# Designing a minibinder for an M67 family metallopeptidase

Our target is an M67 family metallopeptidase from an unclassified Cenarchaeum.

Target sequence: MRLLKWRGKGIPPSKIIIDKQTLNRLAMHSAECIPNEACGILHGIIKQDTYIVQDVTFVENIAKSPIQFSISNEDTIQAYDNSMDVVGIYHSHPTSLAIPSETDREYMHVNPVAWVIHSGVDHTFRAWHMDDDIHEIAIQTENTA

Starting binder: MSLRDELAEAGAGRFVAYVDEDGRFIPVPPNEQPDADDPAALPPGVRFWFELITDEPLSEAELRALDAEIRAEARRRLAR

Predicted complex (target, then binder):
Amino acid sequence: MRLLKWRGKGIPPSKIIIDKQTLNRLAMHSAECIPNEACGILHGIIKQDTYIVQDVTFVENIAKSPIQFSISNEDTIQAYDNSMDVVGIYHSHPTSLAIPSETDREYMHVNPVAWVIHSGVDHTFRAWHMDDDIHEIAIQTENTA
Amino acid sequence: MSLRDELAEAGAGRFVAYVDEDGRFIPVPPNEQPDADDPAALPPGVRFWFELITDEPLSEAELRALDAEIRAEARRRLAR
Repeated sequence: MRLLKWRGKGIPPSKIIIDKQTLNRLAMHSAECIPNEACGILHGIIKQDTYIVQDVTFVENIAKSPIQFSISNEDTIQAYDNSMDVVGIYHSHPTSLAIPSETDREYMHVNPVAWVIHSGVDHTFRAWHMDDDIHEIAIQTENTA
Repeated sequence: MSLRDELAEAGAGRFVAYVDEDGRFIPVPPNEQPDADDPAALPPGVRFWFELITDEPLSEAELRALDAEIRAEARRRLAR
């Protein structure tokens, strides 16, 4: 077990920009993984309180579960070692709303990026960030105005 | 010494490092480490810090993943 905790002041994200083509790819991948949760790594850049997704890497959910996900150490290494910044984690809820479970919140607590969830129930996306508390953040399909 | 080497040398337990304005990691010796609840002012030039608590020594794969994760998060925080 390991716990990584950041101290000192940061600006939490208020929104994440994901173009429509990328959202469609996430939704299709979510459907392909049923009955299991899908997951992926969102790459891009951060401008102040705005996270901008520029690419996505779909990864295997090694938990192979409809109610939780886990990403391998190898996929994590690749994501953080050789690419643009990791700005978010994506996963799907095949049979629940796009709201973090208690298990999700534990993972979010130690992974302070943007969290994008697809729901197989209402076919929507919601995004979240956890610092001291969980906060829903806006998803925008266009670059900042 | 690189952050990965510092993490490997520290072994299991509590590891603390400051992050300065230039993104340098400054490991904090155990006798100087701040308490998690201590609101004490950061040393001059330090922007933030992190603690890592492990109950077993990290494997080489875990060290690489953690080093990359820490570096990426530090970059995000410095950009804010």

Every structure and binding effect here is predicted rather than measured, and could be mistaken.

## The binder's tail and second helix

We begin with R80Q, at the binder's tip. Arg80 rests against target Ile11 and hydrogen-bonds to its backbone and to target Tyr51. The variant ranks about level with the starting design, which remains the current lead. Glutamine keeps the Ile11 contacts, so the lost Tyr51 bond seems dispensable.

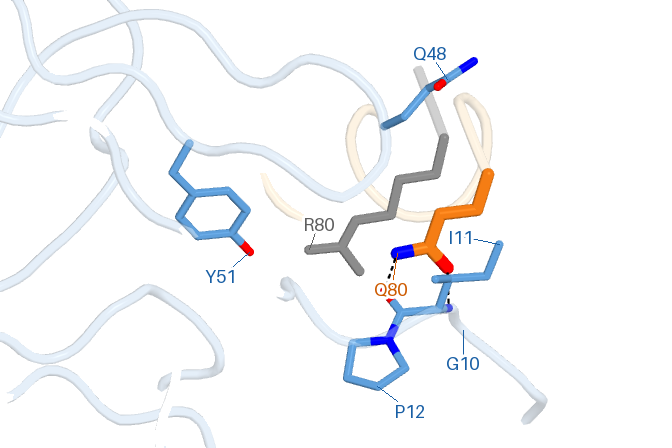
R80Q near target Ile11 and Tyr51, with the old side chain gray, the new one orange and target residues blue. Throughout, dashed lines are the polar contacts of just the one model drawn; only those that persist from model to model count as bonds in the text.

Next is A61E, in the binder's second helix, where alanine just grazes target Ile77. The ranking hardly moves, and we keep alanine. Glutamate also only brushes Ile77, apparently adding little.

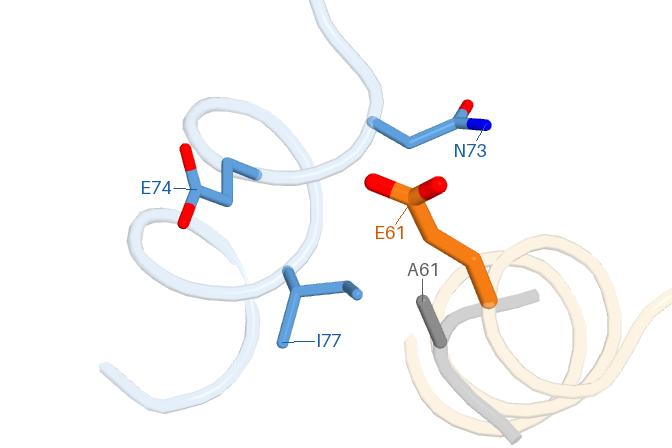
A61E beside target Asn73, Glu74 and Ile77.

Along the same helix, A68F replaces an alanine lying against target Tyr80. This ranks much like the current lead and is left behind. Phenylalanine finds no lasting partner, and binder Ile53, Glu69 and Glu73 lose packing, though that does not show in the outcome.

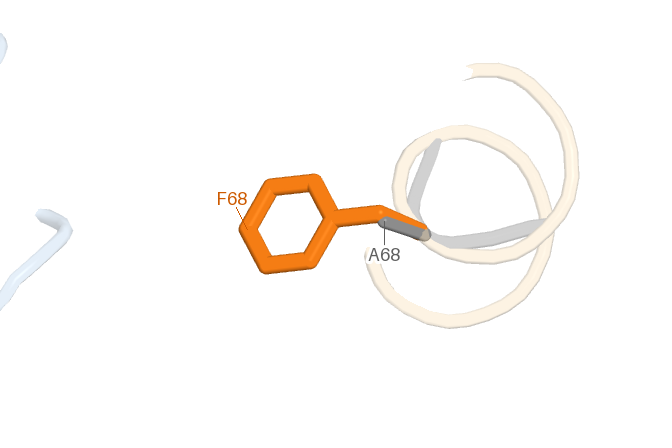
A68F, with the old binder laid onto the new pose and no target residue close enough to draw.

## The binder's sheet and target Trp6

V19Q alters a first-strand valine that lightly touches target Trp6. It ranks worse. The complex cannot be modelled reliably, and so faint a contact hardly explains why; perhaps valine supports the binder's own fold.

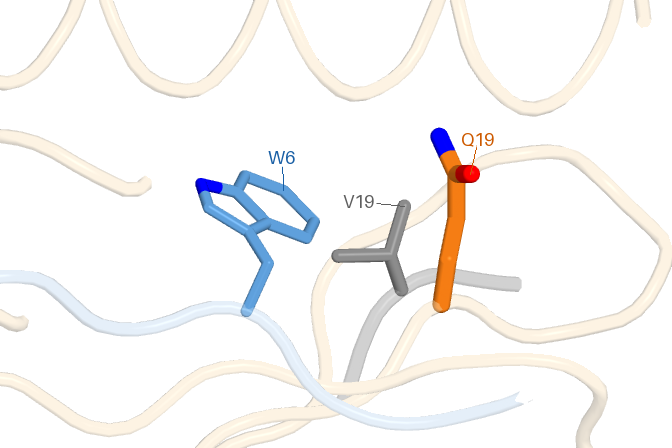
V19Q near target Trp6.

Now take E51M with A74I. Glu51, in the binder's third strand, pairs backbones with target Lys5 and forms a salt bridge with target Arg7. Helical Ala74 sits against target Trp6. Together the changes rank worse, leaving no dependable pose. Losing the bridge or crowding Trp6 could be responsible, but we cannot separate them.

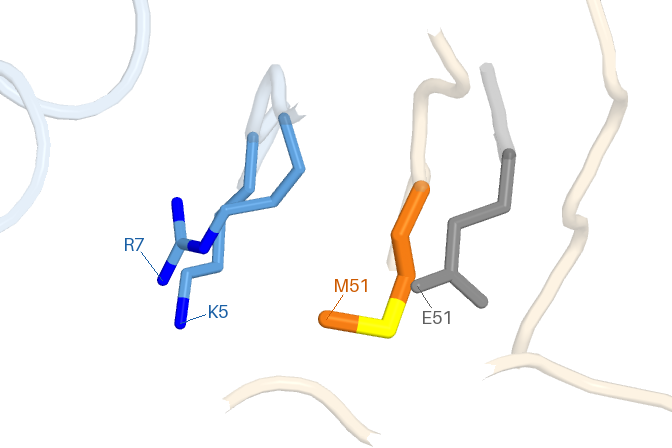
E51M beside target Lys5 and Arg7.

Another variant combines F50Y and D55L. Third-strand Phe50 covers target Leu4 and Trp6, while Asp55, in the following loop, touches and hydrogen-bonds to target Met1. This pair ranks worse and is dropped. Its placement is uncertain: a hydroxyl may suit the greasy patch poorly, or leucine may disturb the polar contacts at Met1.

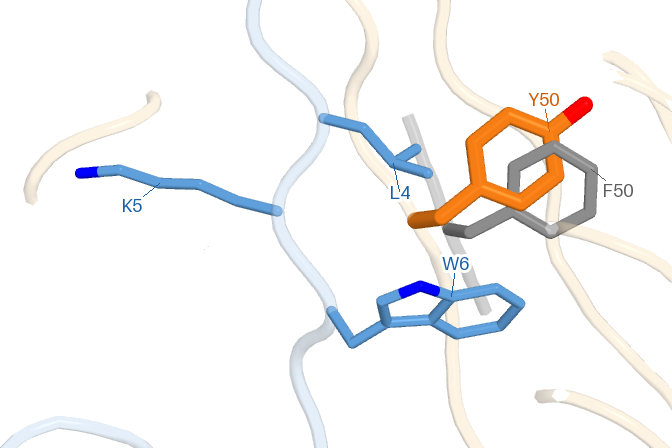
F50Y beside target Leu4, Lys5 and Trp6.

## Around target Arg2 and Asn111

Consider L58D with E69K. Leu58, in a binder loop, has no persistent target contact. Glu69, on the helix, forms a salt bridge with target Arg2 and touches target Leu4 and Tyr80. The variant ranks better, and both changes enter the current lead.

Asp58 now supplies the bridge to Arg2. Lys69 lies against target Thr76, Tyr80 and Asn111, hydrogen-bonding to Asn111, and binder Ala65 gains contact with target Asn73 and Thr76. This division of labor may seat the helix better, although the pair alone cannot tell us which change matters.

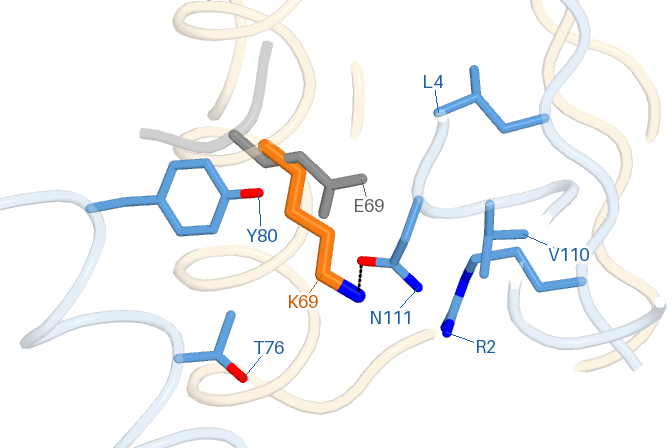
E69K among target Arg2, Leu4, Thr76, Tyr80 and Asn111.

K69R keeps the positive charge of the lysine that touches target Thr76, Tyr80 and Asn111. It ranks far worse, so lysine stays. No trustworthy pose emerges. Charge alone is evidently insufficient, and arginine's broad end may not fit where lysine's compact amine does.

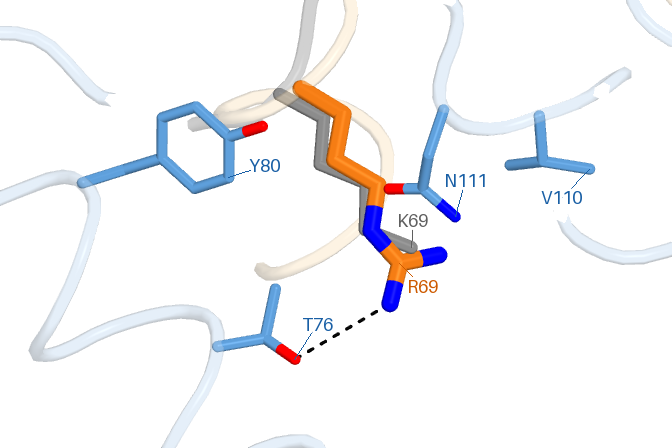
K69R near target Thr76, Tyr80, Val110 and Asn111.

## The paired strands and their surroundings

E51Y and L52I come together on the third strand. Glu51 bonds to the backbone of target Lys5 and bridges to target Arg7; Leu52 contacts target Arg2 and Leu4. The ranking is essentially unchanged, and neither is adopted. Tyr51 keeps the backbone bond and leans on Lys5, while Ile52 retains only Leu4. Preserved strand pairing may be why the Arg7 bridge can be spared.

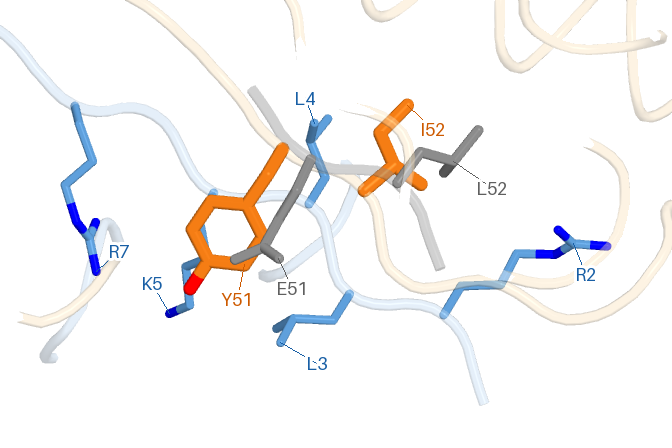
E51Y and L52I along target Arg2 through Lys5 and Arg7.

A74Y enlarges the helical alanine facing target Trp6. The result ranks worse. Tyrosine still touches Trp6, and binder Arg80 regains packing on target Ile11, but binder Arg75 loses its salt bridge to target Asp85. The ring may nudge the helix aside, which would also fit the earlier variant carrying isoleucine here.

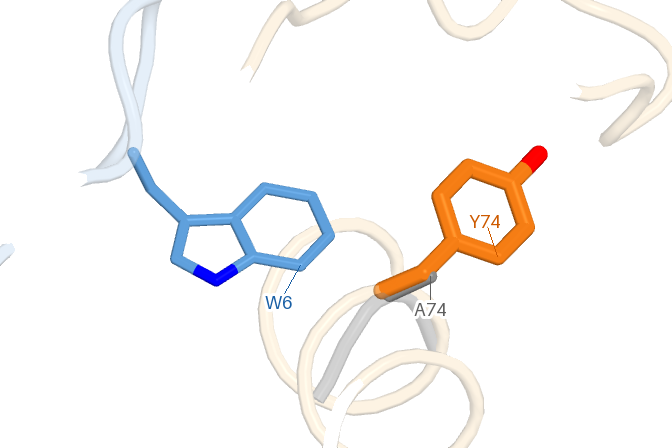
A74Y against target Trp6.

R47D reverses the charge of a third-strand arginine with no consistent target partner. This one ranks better and becomes the current lead. Asp47 forms a salt bridge with target Lys9, binder Phe48 settles against target Gly8 and Lys9, and binder Arg77 bonds to the Gly8 backbone. Binder Arg80 loses its bond to target Ile11. Removing a positive charge beside Lys9 plausibly lets this loop approach.

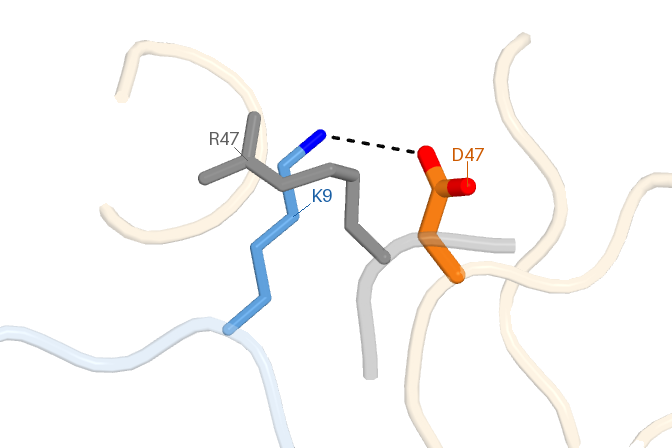
R47D beside target Lys9.

F50Q puts an amide in place of the ring covering target Leu4 and Trp6. It ranks far worse, with no convincing pose. As with the variant carrying tyrosine here, added polarity probably suits this hydrophobic patch poorly.

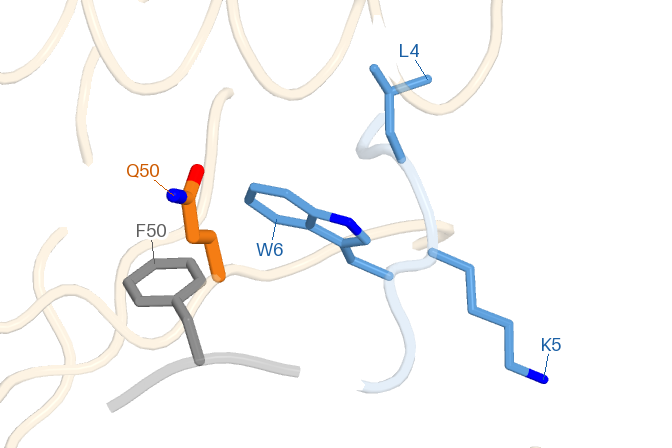
F50Q near target Leu4, Lys5 and Trp6.

## The helix and the target's Lys9 loop

K69E restores the original glutamate where lysine now touches target Tyr80 and hydrogen-bonds to target Asn111. The variant ranks far worse. Glutamate contacts target Thr76 and Tyr80 but misses Asn111, and binder Arg77 and Arg80 come away from target Lys9. Since Asp58 is still present, lysine itself appears to matter in this design.

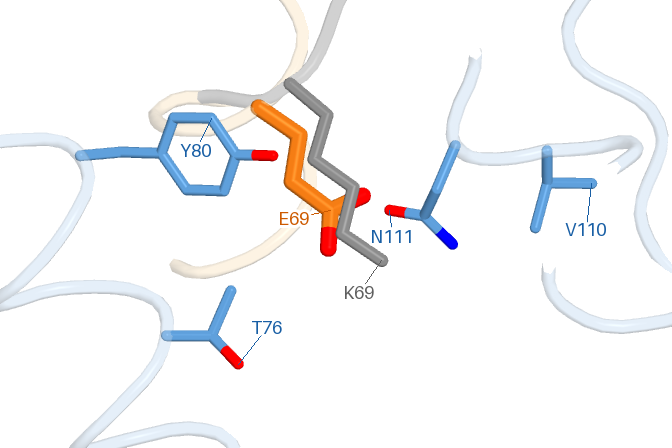
K69E among target Thr76, Tyr80, Val110 and Asn111.

We return to R80Q, now with Asp47, Asp58 and Lys69 in the binder. Here Arg80 lies along target Lys9, Gly10 and Ile11, bonding to the Lys9 backbone. This time the change ranks better, and we carry it forward.

Gln80 touches Ile11 and bonds to its backbone, as binder Arg76 now also does. Binder Asp47 trades its salt bridge for a backbone bond with Lys9, and binder Arg77 shifts its bond from Gly8 to Lys9. The shorter, neutral side chain may leave room for this network, which would explain why the same change behaves differently with new neighbors.

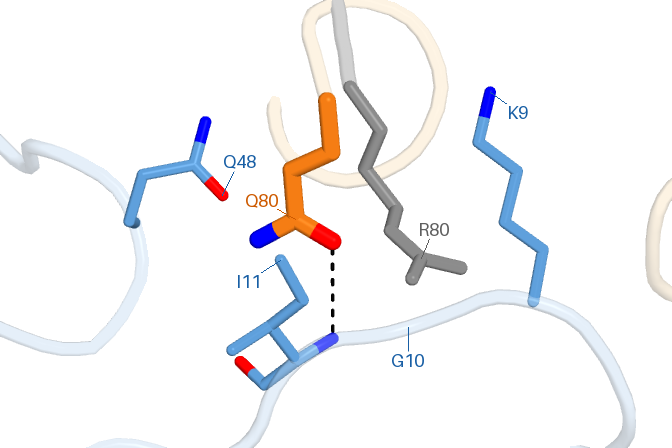
R80Q beside target Lys9, Gly10 and Ile11.

R77Y replaces the helical arginine that rests on target Trp6 and Gly10 and bonds to the Lys9 backbone. It ranks far worse than the current lead. Tyrosine touches Gly8 and Gly10 but loses both Trp6 and the bond, and binder Lys69 loses packing on target Asn111. A rigid ring probably cannot reproduce arginine's flexible reach.

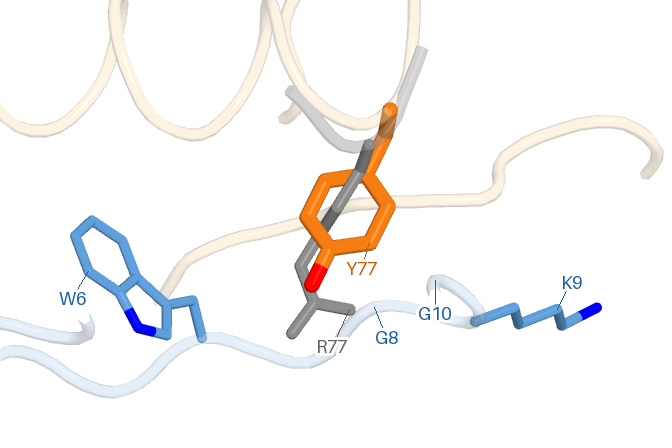
R77Y near target Trp6, Gly8, Lys9 and Gly10.

With Gln80 in place, K69E again replaces the lysine contacting target Tyr80 and Asn111. Once more it ranks far worse. Yet glutamate now hydrogen-bonds to Asn111 and touches Thr76 and Tyr80, so the contacts do not explain the drop. Lysine's charge and shape together may be what counts.

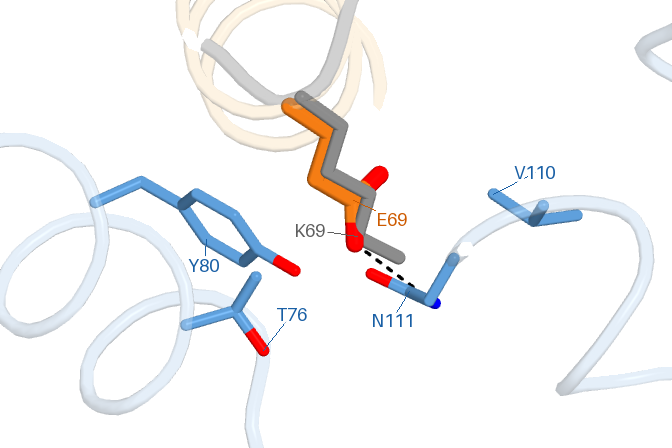
K69E beside target Thr76, Tyr80, Val110 and Asn111.

## What this target wants

The best design carries R47D, L58D, E69K and R80Q. It ranks far better than the start, with a confidently predicted interface.

Final binder: MSLRDELAEAGAGRFVAYVDEDGRFIPVPPNEQPDADDPAALPPGVDFWFELITDEPDSEAELRALDAKIRAEARRRLAQ

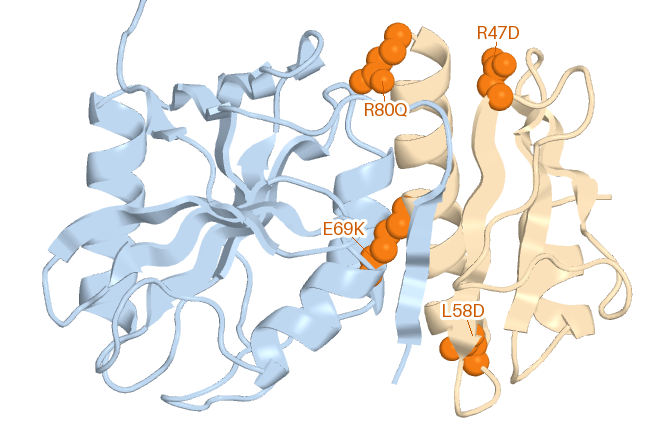
The final complex, with the target pale blue, the binder pale orange and side chains that differ from the start as orange spheres.

The predictions favor a binder strand, running from residue 47 to Asp55 just beyond it, that pairs backbones with target Met1, Leu3, Lys5, Arg7 and Lys9. Beside it, target Leu4 and Trp6 suit hydrophobic cover, especially from binder Phe50, with a small alanine at 74. Binder positions 51 and 52 appear more forgiving.

On the helix, the models prefer lysine at 69, facing target Tyr80 and Asn111, and arginine at 77, reaching Trp6 and the Lys9 backbone. With those in place, they favor aspartate at 47 and glutamine at 80 along the target's Lys9 loop. Asp58 complements target Arg2, though its own contribution is never isolated.

The predictions argue against glutamine at binder positions 19 and 50, bulk at 74, tyrosine at 77, and either arginine or glutamate at 69. Larger side chains tried at 61 and 68 bring no predicted benefit.